The target is SirA, the sporulation inhibitor of replication protein from Bacillaceae.

Target sequence: MRYYELFNVTEDVASSYLGKEMKLFQLFEEREQARKHTQPIYDRQINYITTSMPEEEIKQIFLSRYKEEDANRFVAASDGNPKNQCALMLDAKKICLQAEGDLQAETDVFDLLREVNGFFFAVNVNDRRFGWLKPYEKQSVL

Starting binder sequence: NDEEKREILINKFYFQFYLLTDQAKELLEDLKSGKKSPEEAKKELEKIDKKFMKVLDKFKKNFPDIDDEIIEAIIEYFDEVINKVLKALREKKN

This is the structural model for those sequences.
């Protein structure tokens, strides 16, 4: 099971951290490793560097491609193969993505989201994967 | 509204704590790599610590109703990095 969180990073931070993606990732990594009572500090730092998802635009894209199982929860199977599944949850601040099977499961979602305006940063802390959804940065980082 | 403005300002202070903590992390790497001498690193750590305490004092003044447990958590967050620098300084003195 691969788990990603996608954030819409503010333009100022995206510009300032171009080429410093590891430093940006370390904020998310440290949040996952933090003790319970210090974890909210990292959450507030992440909230400061991110802005709202364009929820309505993203929801319409997901509805055109995926089955909505509950409010803002979506399920997709790559090519209809149940072993290549992606579960999505959309909220105001992030997209949570759980993927099984080959990498095409999440890559299809990333391809769709590249058409949306924003500075989307994807993190998978457990596998230490991260990068911008832009095709050029995704190739150079992931 | 006033509640939204309060949350934005709180988050802004939390990012200032991040920036100072990140400066201490960079100092630790510079000390370990030899880019900075122990004397330079000690002097810079003292500057970072003073700046952190000033920002924390401003935070307390802006939010006098903040729970003491939150203030203690912020100090602990910063001290985790400071203690790593202090440990590295002791190791360079041996």
């Amino acid at each position: 099971m691969r788990y990603y969180e996608l954030f819409n990073v503010t333009e100022d931070v995206a510009s300032s951290y171009l080429g410093k993606e590891m430093k940006l990732f370390q904020l998310f990594e440290e949040r996952e490793q933090a003790r319970k009572h210090t974890q909210p500090i990292y959450d507030r730092q992440i909230n400061y560097i991110t802005t709202s998802m364009p929820e309505e635009e993203i929801k319409q894209i997901f509805l055109s491609r995926y089955k909505e199982e509950d409010a803002n929860r979506f399920v997709a199977a790559s090519d209809g193969n149940p072993k290549n599944q992606c579960a999505l949850m959309l909220d105001a601040k992030k997209i949570c993505l759980q993927a099984e099977g080959d990498l095409q499961a999440e890559t299809d979602v990333f391809d769709l989201l590249r058409e949306v305006n924003g500075f989307f940063f994807a993190v998978n802390v457990n596998d230490r994967r991260f990068g911008w959804l832009k095709p050029y940065e995704k190739q150079s980082v992931l | 509204n006033d509640e939204e403005k309060r949350e934005i300002l709180i988050n802004k202070f939390y990012f200032q704590f991040y920036l100072l903590t990140d400066q201490a992390k960079e100092l630790l790497e510079d000390l370990k790599s030899g880019k900075k001498s122990p004397e330079e690193a000690k002097k810079e750590l003292e500057k970072i610590d003073k700046k952190f305490m000033k920002v924390l004092d401003k935070f307390k003044k802006n939010f006098p109703d903040i729970d003491d447990e939150i203030i203690e958590a912020i100090i602990e967050y910063f001290d985790e990095v400071i203690n790593k620098v202090l440990k590295a300084l002791r190791e360079k003195k041996n």

All structures and binding changes here came from a prediction model's assessment of each variant, and none were measured.

Modeling suggested that, on changing alanine 73 to tyrosine in helix 3, the binder lost much of its affinity. Ala73 had only grazed the target's His37, Thr38 and Ile41, whereas the tyrosine packed against Thr38, Ile41 and Tyr42 and hydrogen-bonded to Tyr42. New contacts appeared elsewhere too, but the binder's Ile74 left Ile41, and its Glu76 lost a salt bridge to Arg35 and a hydrogen bond to His37. The bulky ring probably shifted how the helix sat. The starting sequence remained the working design.

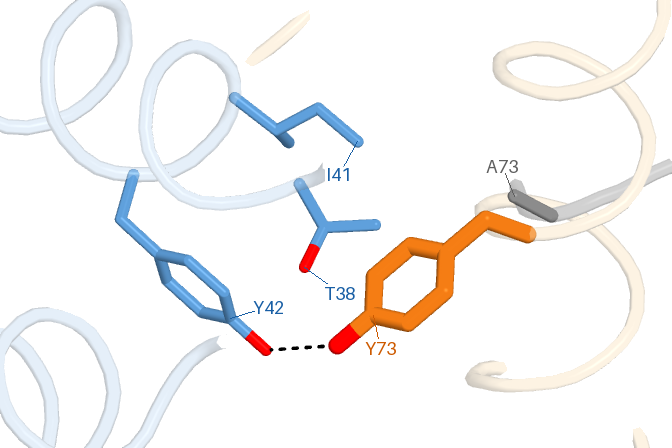
Alanine 73 to tyrosine near the target's Thr38, Ile41 and Tyr42, with the old binder laid onto the new pose (old side chain gray, new orange, target residues blue). Each close-up shows one of several predicted models, with close polar atoms joined by dashes; a bond that most other predictions lack is treated as absent in the text.

If I had to sum up the prediction for phenylalanine 15 to proline plus tyrosine 18 to histidine, it'd be "far worse". In helix 1, Phe15 had rested on the target's Tyr48 and Ile49, and Tyr18 on Leu27 and Gln45. The mutant could not be placed reliably. Proline disrupts helices and histidine offers less hydrophobic surface, so either could have been responsible.

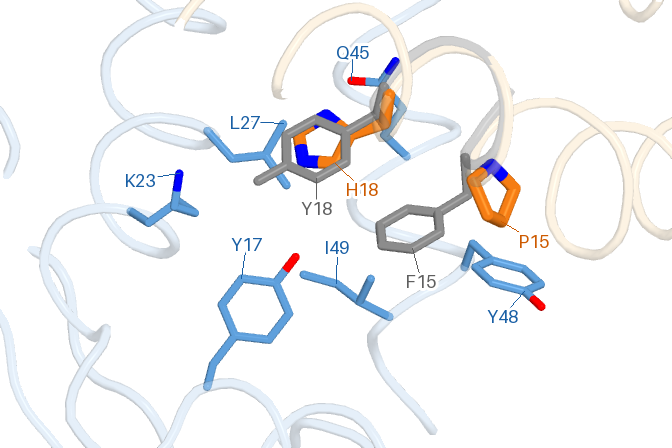
Phenylalanine 15 to proline and tyrosine 18 to histidine, laid onto the earlier pose near the target's Leu27, Gln45, Tyr48 and Ile49.

Carrying aspartate 22 to valine, the binder formed a weaker predicted interaction than the working design. This helix 1 aspartate had made a salt bridge with the target's Lys23. Valine still packed against the lysine but could not pair with its charge, which likely explained the loss. The binder's Ile74 also came off the target's Ile41.

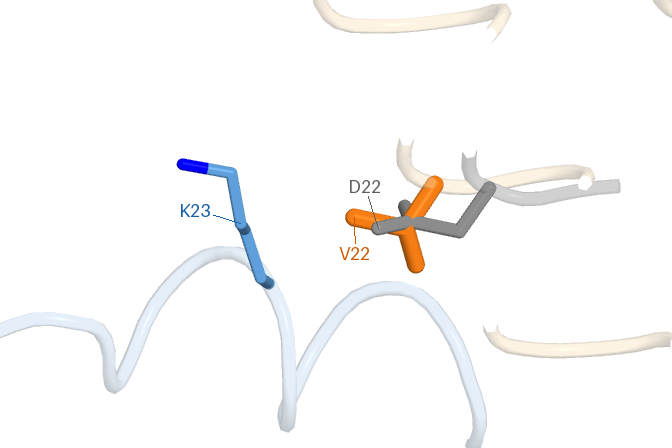
Aspartate 22 to valine beside the target's Lys23.

With tyrosine 14 to phenylalanine and alanine 73 to serine adopted, the target was predicted to be held more tightly. Phe14, in helix 1, kept the tyrosine's packing on the target's Ile41 and Arg44 and its backbone hydrogen bond to Gln45. Ser73 made the same glancing contacts as alanine, and the binder's Ile74 stopped packing on Ile41. These contacts didn't explain the gain or show which substitution caused it. Both went into the working design.

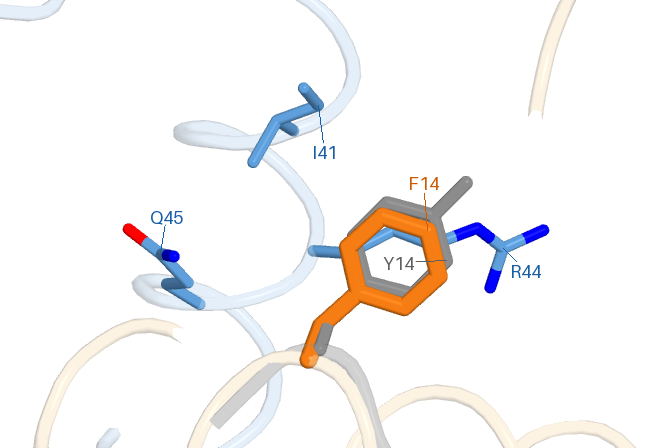
Tyrosine 14 to phenylalanine beside the target's Ile41, Arg44 and Gln45.

After asparagine 11 to aspartate and phenylalanine 14 back to tyrosine, the model indicated that affinity fell. Asn11, in helix 1, had hydrogen-bonded to the target's Arg44 and packed on Arg44 and Tyr48. Aspartate made a salt bridge with Arg44 and a hydrogen bond to Asn47, and kept the packing on Tyr48. Tyr14 made the same contacts as phenylalanine. Nothing there clearly accounted for the drop, and the pair was discarded.

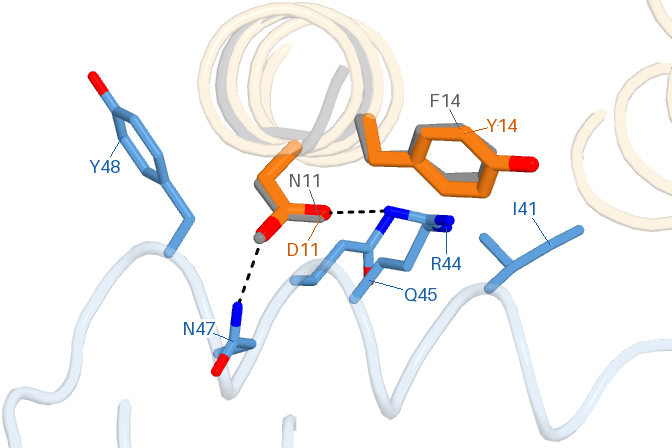
Asparagine 11 to aspartate and phenylalanine 14 to tyrosine, with the target's Ile41, Arg44, Gln45, Asn47 and Tyr48.

My summary of aspartate 22 to valine, now on the updated working design, would be "much worse" in the model. The salt bridge to the target's Lys23 disappeared again, and this time valine hardly reached the lysine. A hydrophobic side chain seemed a poor replacement for the acid in either background.

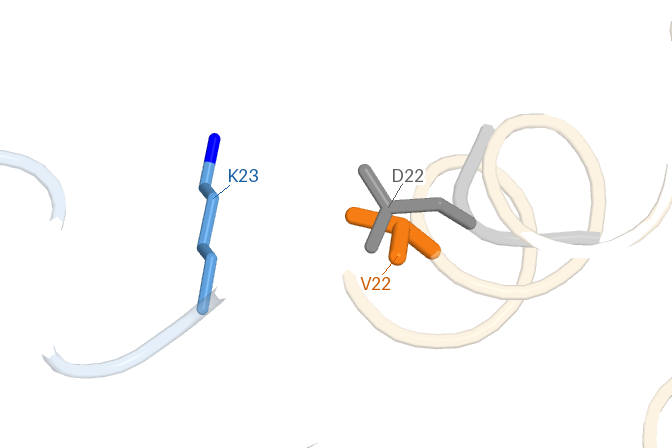
Aspartate 22 to valine in the updated design, with the target's Lys23.

Bearing glutamate 76 to leucine, the binder had a weaker computed interaction than the working design. From helix 3, Glu76 had formed a salt bridge with the target's Arg35 while hydrogen-bonding to and packing on His37. Leucine only brushed His37. Though similar in size, it had no polar group to offer either partner.

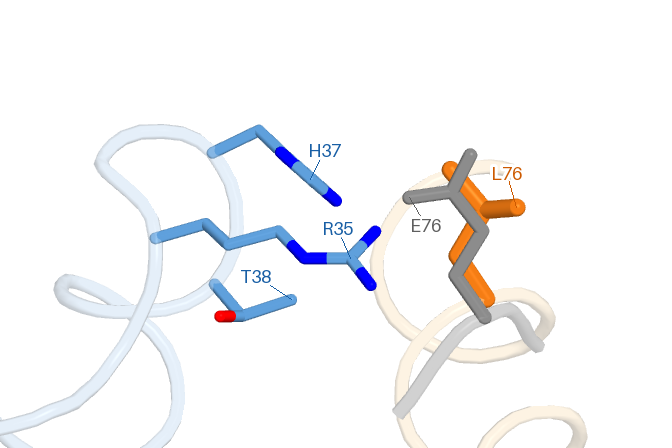
Glutamate 76 to leucine near the target's Arg35, His37 and Thr38.

Were aspartate 22 to asparagine adopted, the expected hold on the target would be far weaker. The salt bridge with the target's Lys23 gave way to no lasting contact. Asparagine has nearly the shape of aspartate without the charge, so this was good evidence that the charge mattered here.

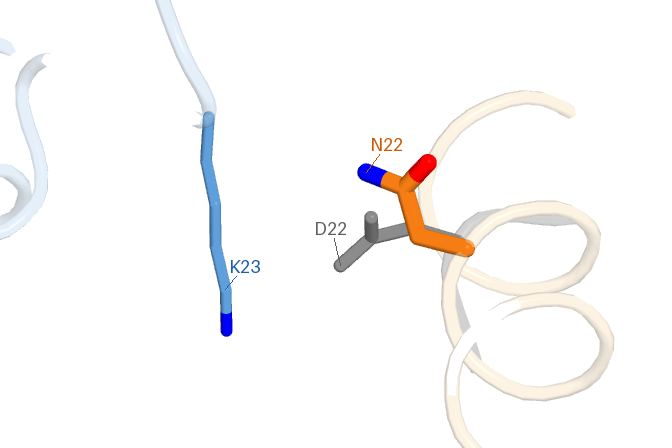
Aspartate 22 to asparagine near the target's Lys23.

Modeling suggested that changing glutamate 80 to tyrosine cost the binder affinity. The glutamate, in helix 3, had only just reached the target's Arg35, and tyrosine found no stable partner. Even a loosely placed acid may have helped through longer-range attraction to the arginine.

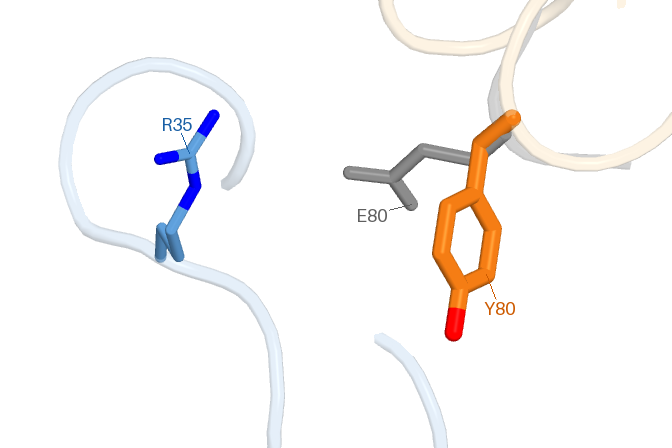
Glutamate 80 to tyrosine near the target's Arg35.

For asparagine 11 to serine, I'd put the prediction as "substantially worse". Serine stayed against the target's Tyr48 but lost both the hydrogen bond and the packing with Arg44. It was presumably too short to reach the arginine.

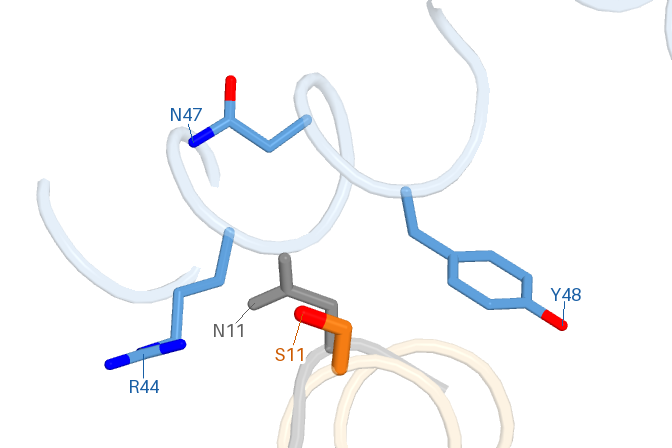
Asparagine 11 to serine, with the target's Arg44, Asn47 and Tyr48.

With phenylalanine 15 to tyrosine and glutamate 26 to aspartate, both in helix 1, the modeled interaction was weaker than the working design's. Tyr15 still packed on the target's Tyr48 and Ile49, Asp26 preserved the salt bridge to Lys23, and the binder's Tyr18 gained a hydrogen bond to the target's Tyr17. The contacts left the loss unexplained. An awkwardly placed hydroxyl or a shorter acid might have contributed, but the two could not be separated.

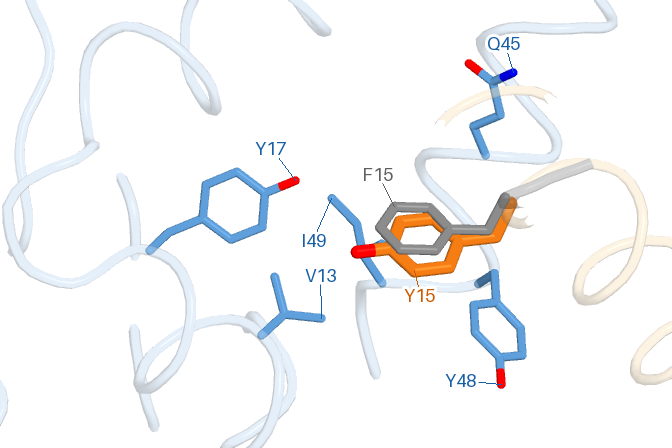
Phenylalanine 15 to tyrosine among the target's Val13, Tyr17, Gln45, Tyr48 and Ile49.

Taking on phenylalanine 14 to arginine and glutamate 80 to aspartate, the binder was predicted to hold the target much more weakly. No trustworthy binding pose emerged. Phe14 had lain against the target's Ile41 and Arg44, where a positive charge would plausibly be unwelcome. Position 80 was also shortened near the target's Arg35, though, so I couldn't blame the arginine alone.

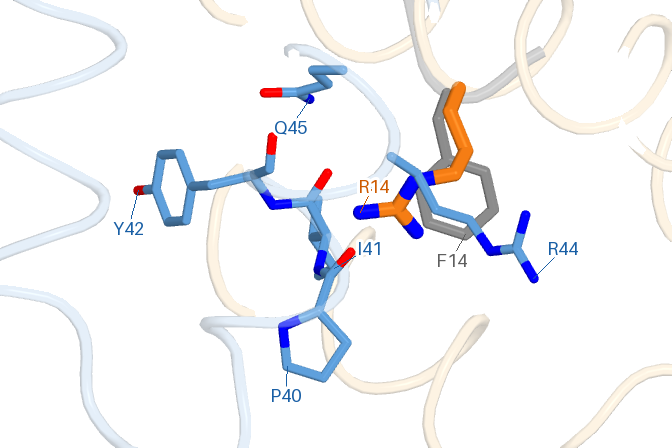
Phenylalanine 14 to arginine, laid onto the earlier pose near the target's Pro40, Ile41, Tyr42, Arg44 and Gln45.

According to the model, after glutamate 26 to asparagine the binder roughly retained its affinity. A hydrogen bond to the target's Lys23 replaced the salt bridge. Unlike position 22, this position apparently managed with a neutral polar group, perhaps because Asp22 still paired with the same lysine. The working design kept Glu26.

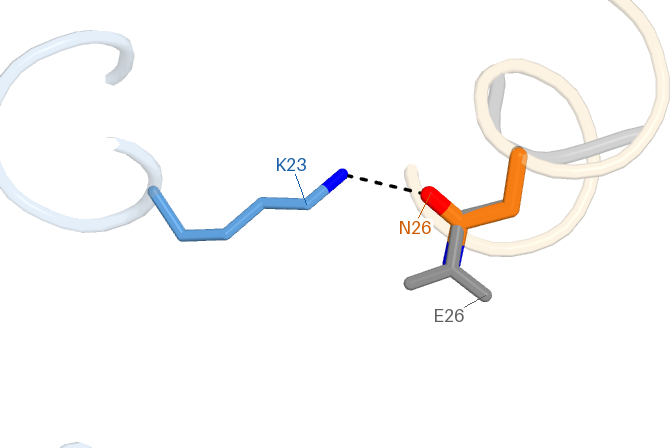
Glutamate 26 to asparagine beside the target's Lys23.

If I had to describe the computed effect of isoleucine 8 to arginine in a word, it'd be "better". Both side chains, in helix 1, merely skimmed the target's Tyr48, so direct contacts offered no explanation. Arginine may simply have suited a largely exposed helical position. Arg8 joined the working design.

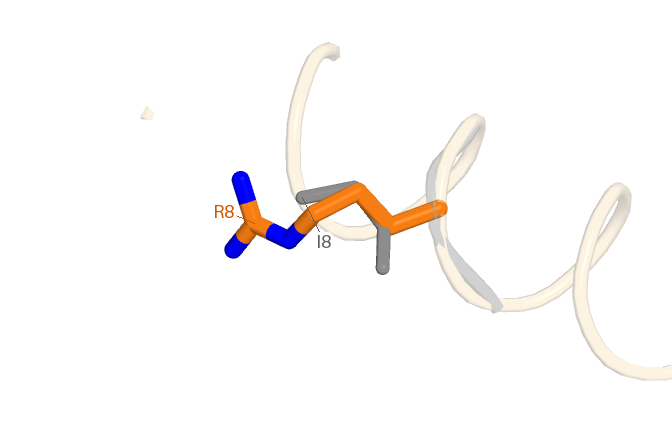
Isoleucine 8 to arginine, with no target residue close enough to be drawn.

Carrying asparagine 11 to aspartate alone, the binder formed a predicted interaction that about matched the working design's. Aspartate traded the hydrogen bond and packing with the target's Arg44 for a salt bridge, and still packed on Tyr48. Either polar link seemed adequate, and Asn11 stayed. This also suggested that restoring Tyr14 had caused the earlier paired mutant's decline, although the background now included Arg8.

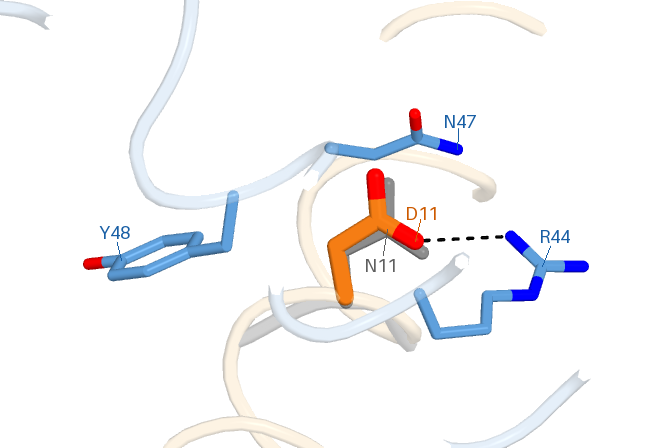
Asparagine 11 to aspartate, with the target's Arg44, Asn47 and Tyr48.

Once phenylalanine 15 to tryptophan was introduced, the modeled grip on the target was tighter. Tryptophan kept the packing on the target's Tyr48 and Ile49 and extended it to Tyr17 and Gln45. The larger ring system probably covered surface that phenylalanine had left open. Trp15 was carried forward.

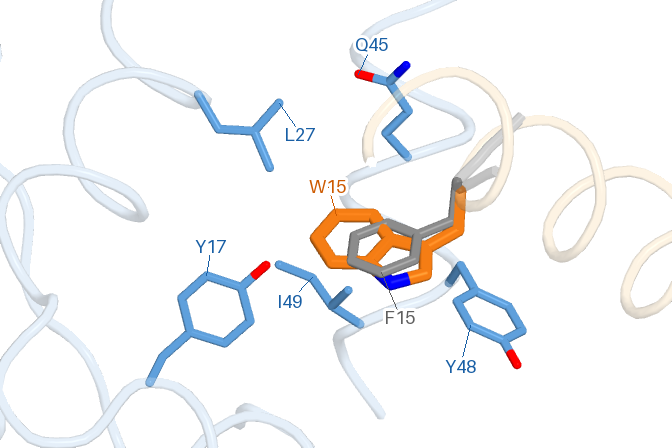
Phenylalanine 15 to tryptophan among the target's Tyr17, Leu27, Gln45, Tyr48 and Ile49.

Modeling indicated that, upon phenylalanine 17 to glutamate and glutamate 76 to isoleucine, the binder lost affinity. Phe17, in helix 1, had been in faint contact with the target's Gln45, and neither new residue engaged the target consistently. Glu76's links to Arg35 and His37 were gone. The binder's Ile74 regained Ile41, but Trp15 left Gln45 and Tyr77 stopped packing on Ile41 and Tyr42. The result echoed leucine at 76, though Glu17 may have shared the blame. Neither substitution was kept.

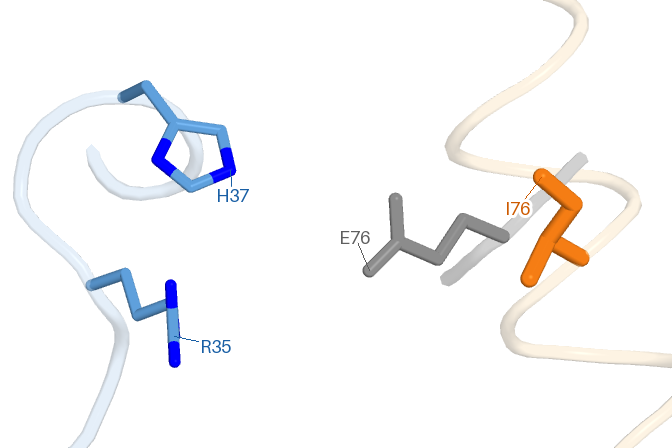
Glutamate 76 to isoleucine near the target's Arg35 and His37.

The best design overall combined isoleucine 8 to arginine, tyrosine 14 to phenylalanine, phenylalanine 15 to tryptophan and alanine 73 to serine. It was predicted to bind far better than the start, with a confidently modeled interface.

Final binder sequence: NDEEKRERLINKFFWQFYLLTDQAKELLEDLKSGKKSPEEAKKELEKIDKKFMKVLDKFKKNFPDIDDEIIESIIEYFDEVINKVLKALREKKN

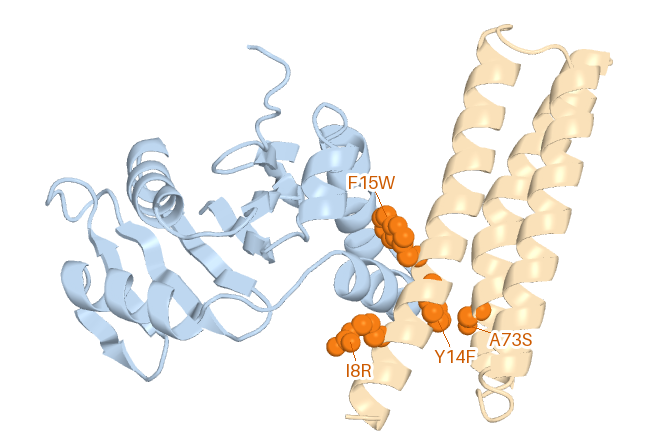
The final complex, with the target pale blue, the binder pale orange and side chains that differ from the start as orange spheres.

Taken together, the predictions favored an aromatic center on helix 1: tryptophan at 15 against the target's Tyr17, Gln45, Tyr48 and Ile49, and probably phenylalanine over tyrosine at 14 against Ile41 and Arg44. The binder's Tyr18 on Leu27 and Gln45, and Tyr77 on Ile41, Tyr42 and Gln45, completed that center, though neither was tested alone.

Around it, the model preferred acidic or polar partners for the target's basic residues. Lys23 called for aspartate at binder position 22, with glutamate or asparagine at 26. Arg44 suited asparagine or aspartate at 11 and also paired with the untested Glu7. Arg35 favored glutamates at 76 and 80, both salt-bridged to it in the final model. Small residues suited position 73, and arginine beat isoleucine at 8.

The predictions argued against neutralizing position 22, shortening 11 to serine, replacing the acids at 76 or 80 with hydrophobic residues, or crowding 73 with a large ring. Proline at 15 and arginine at 14 also looked risky, although each was seen only alongside another substitution.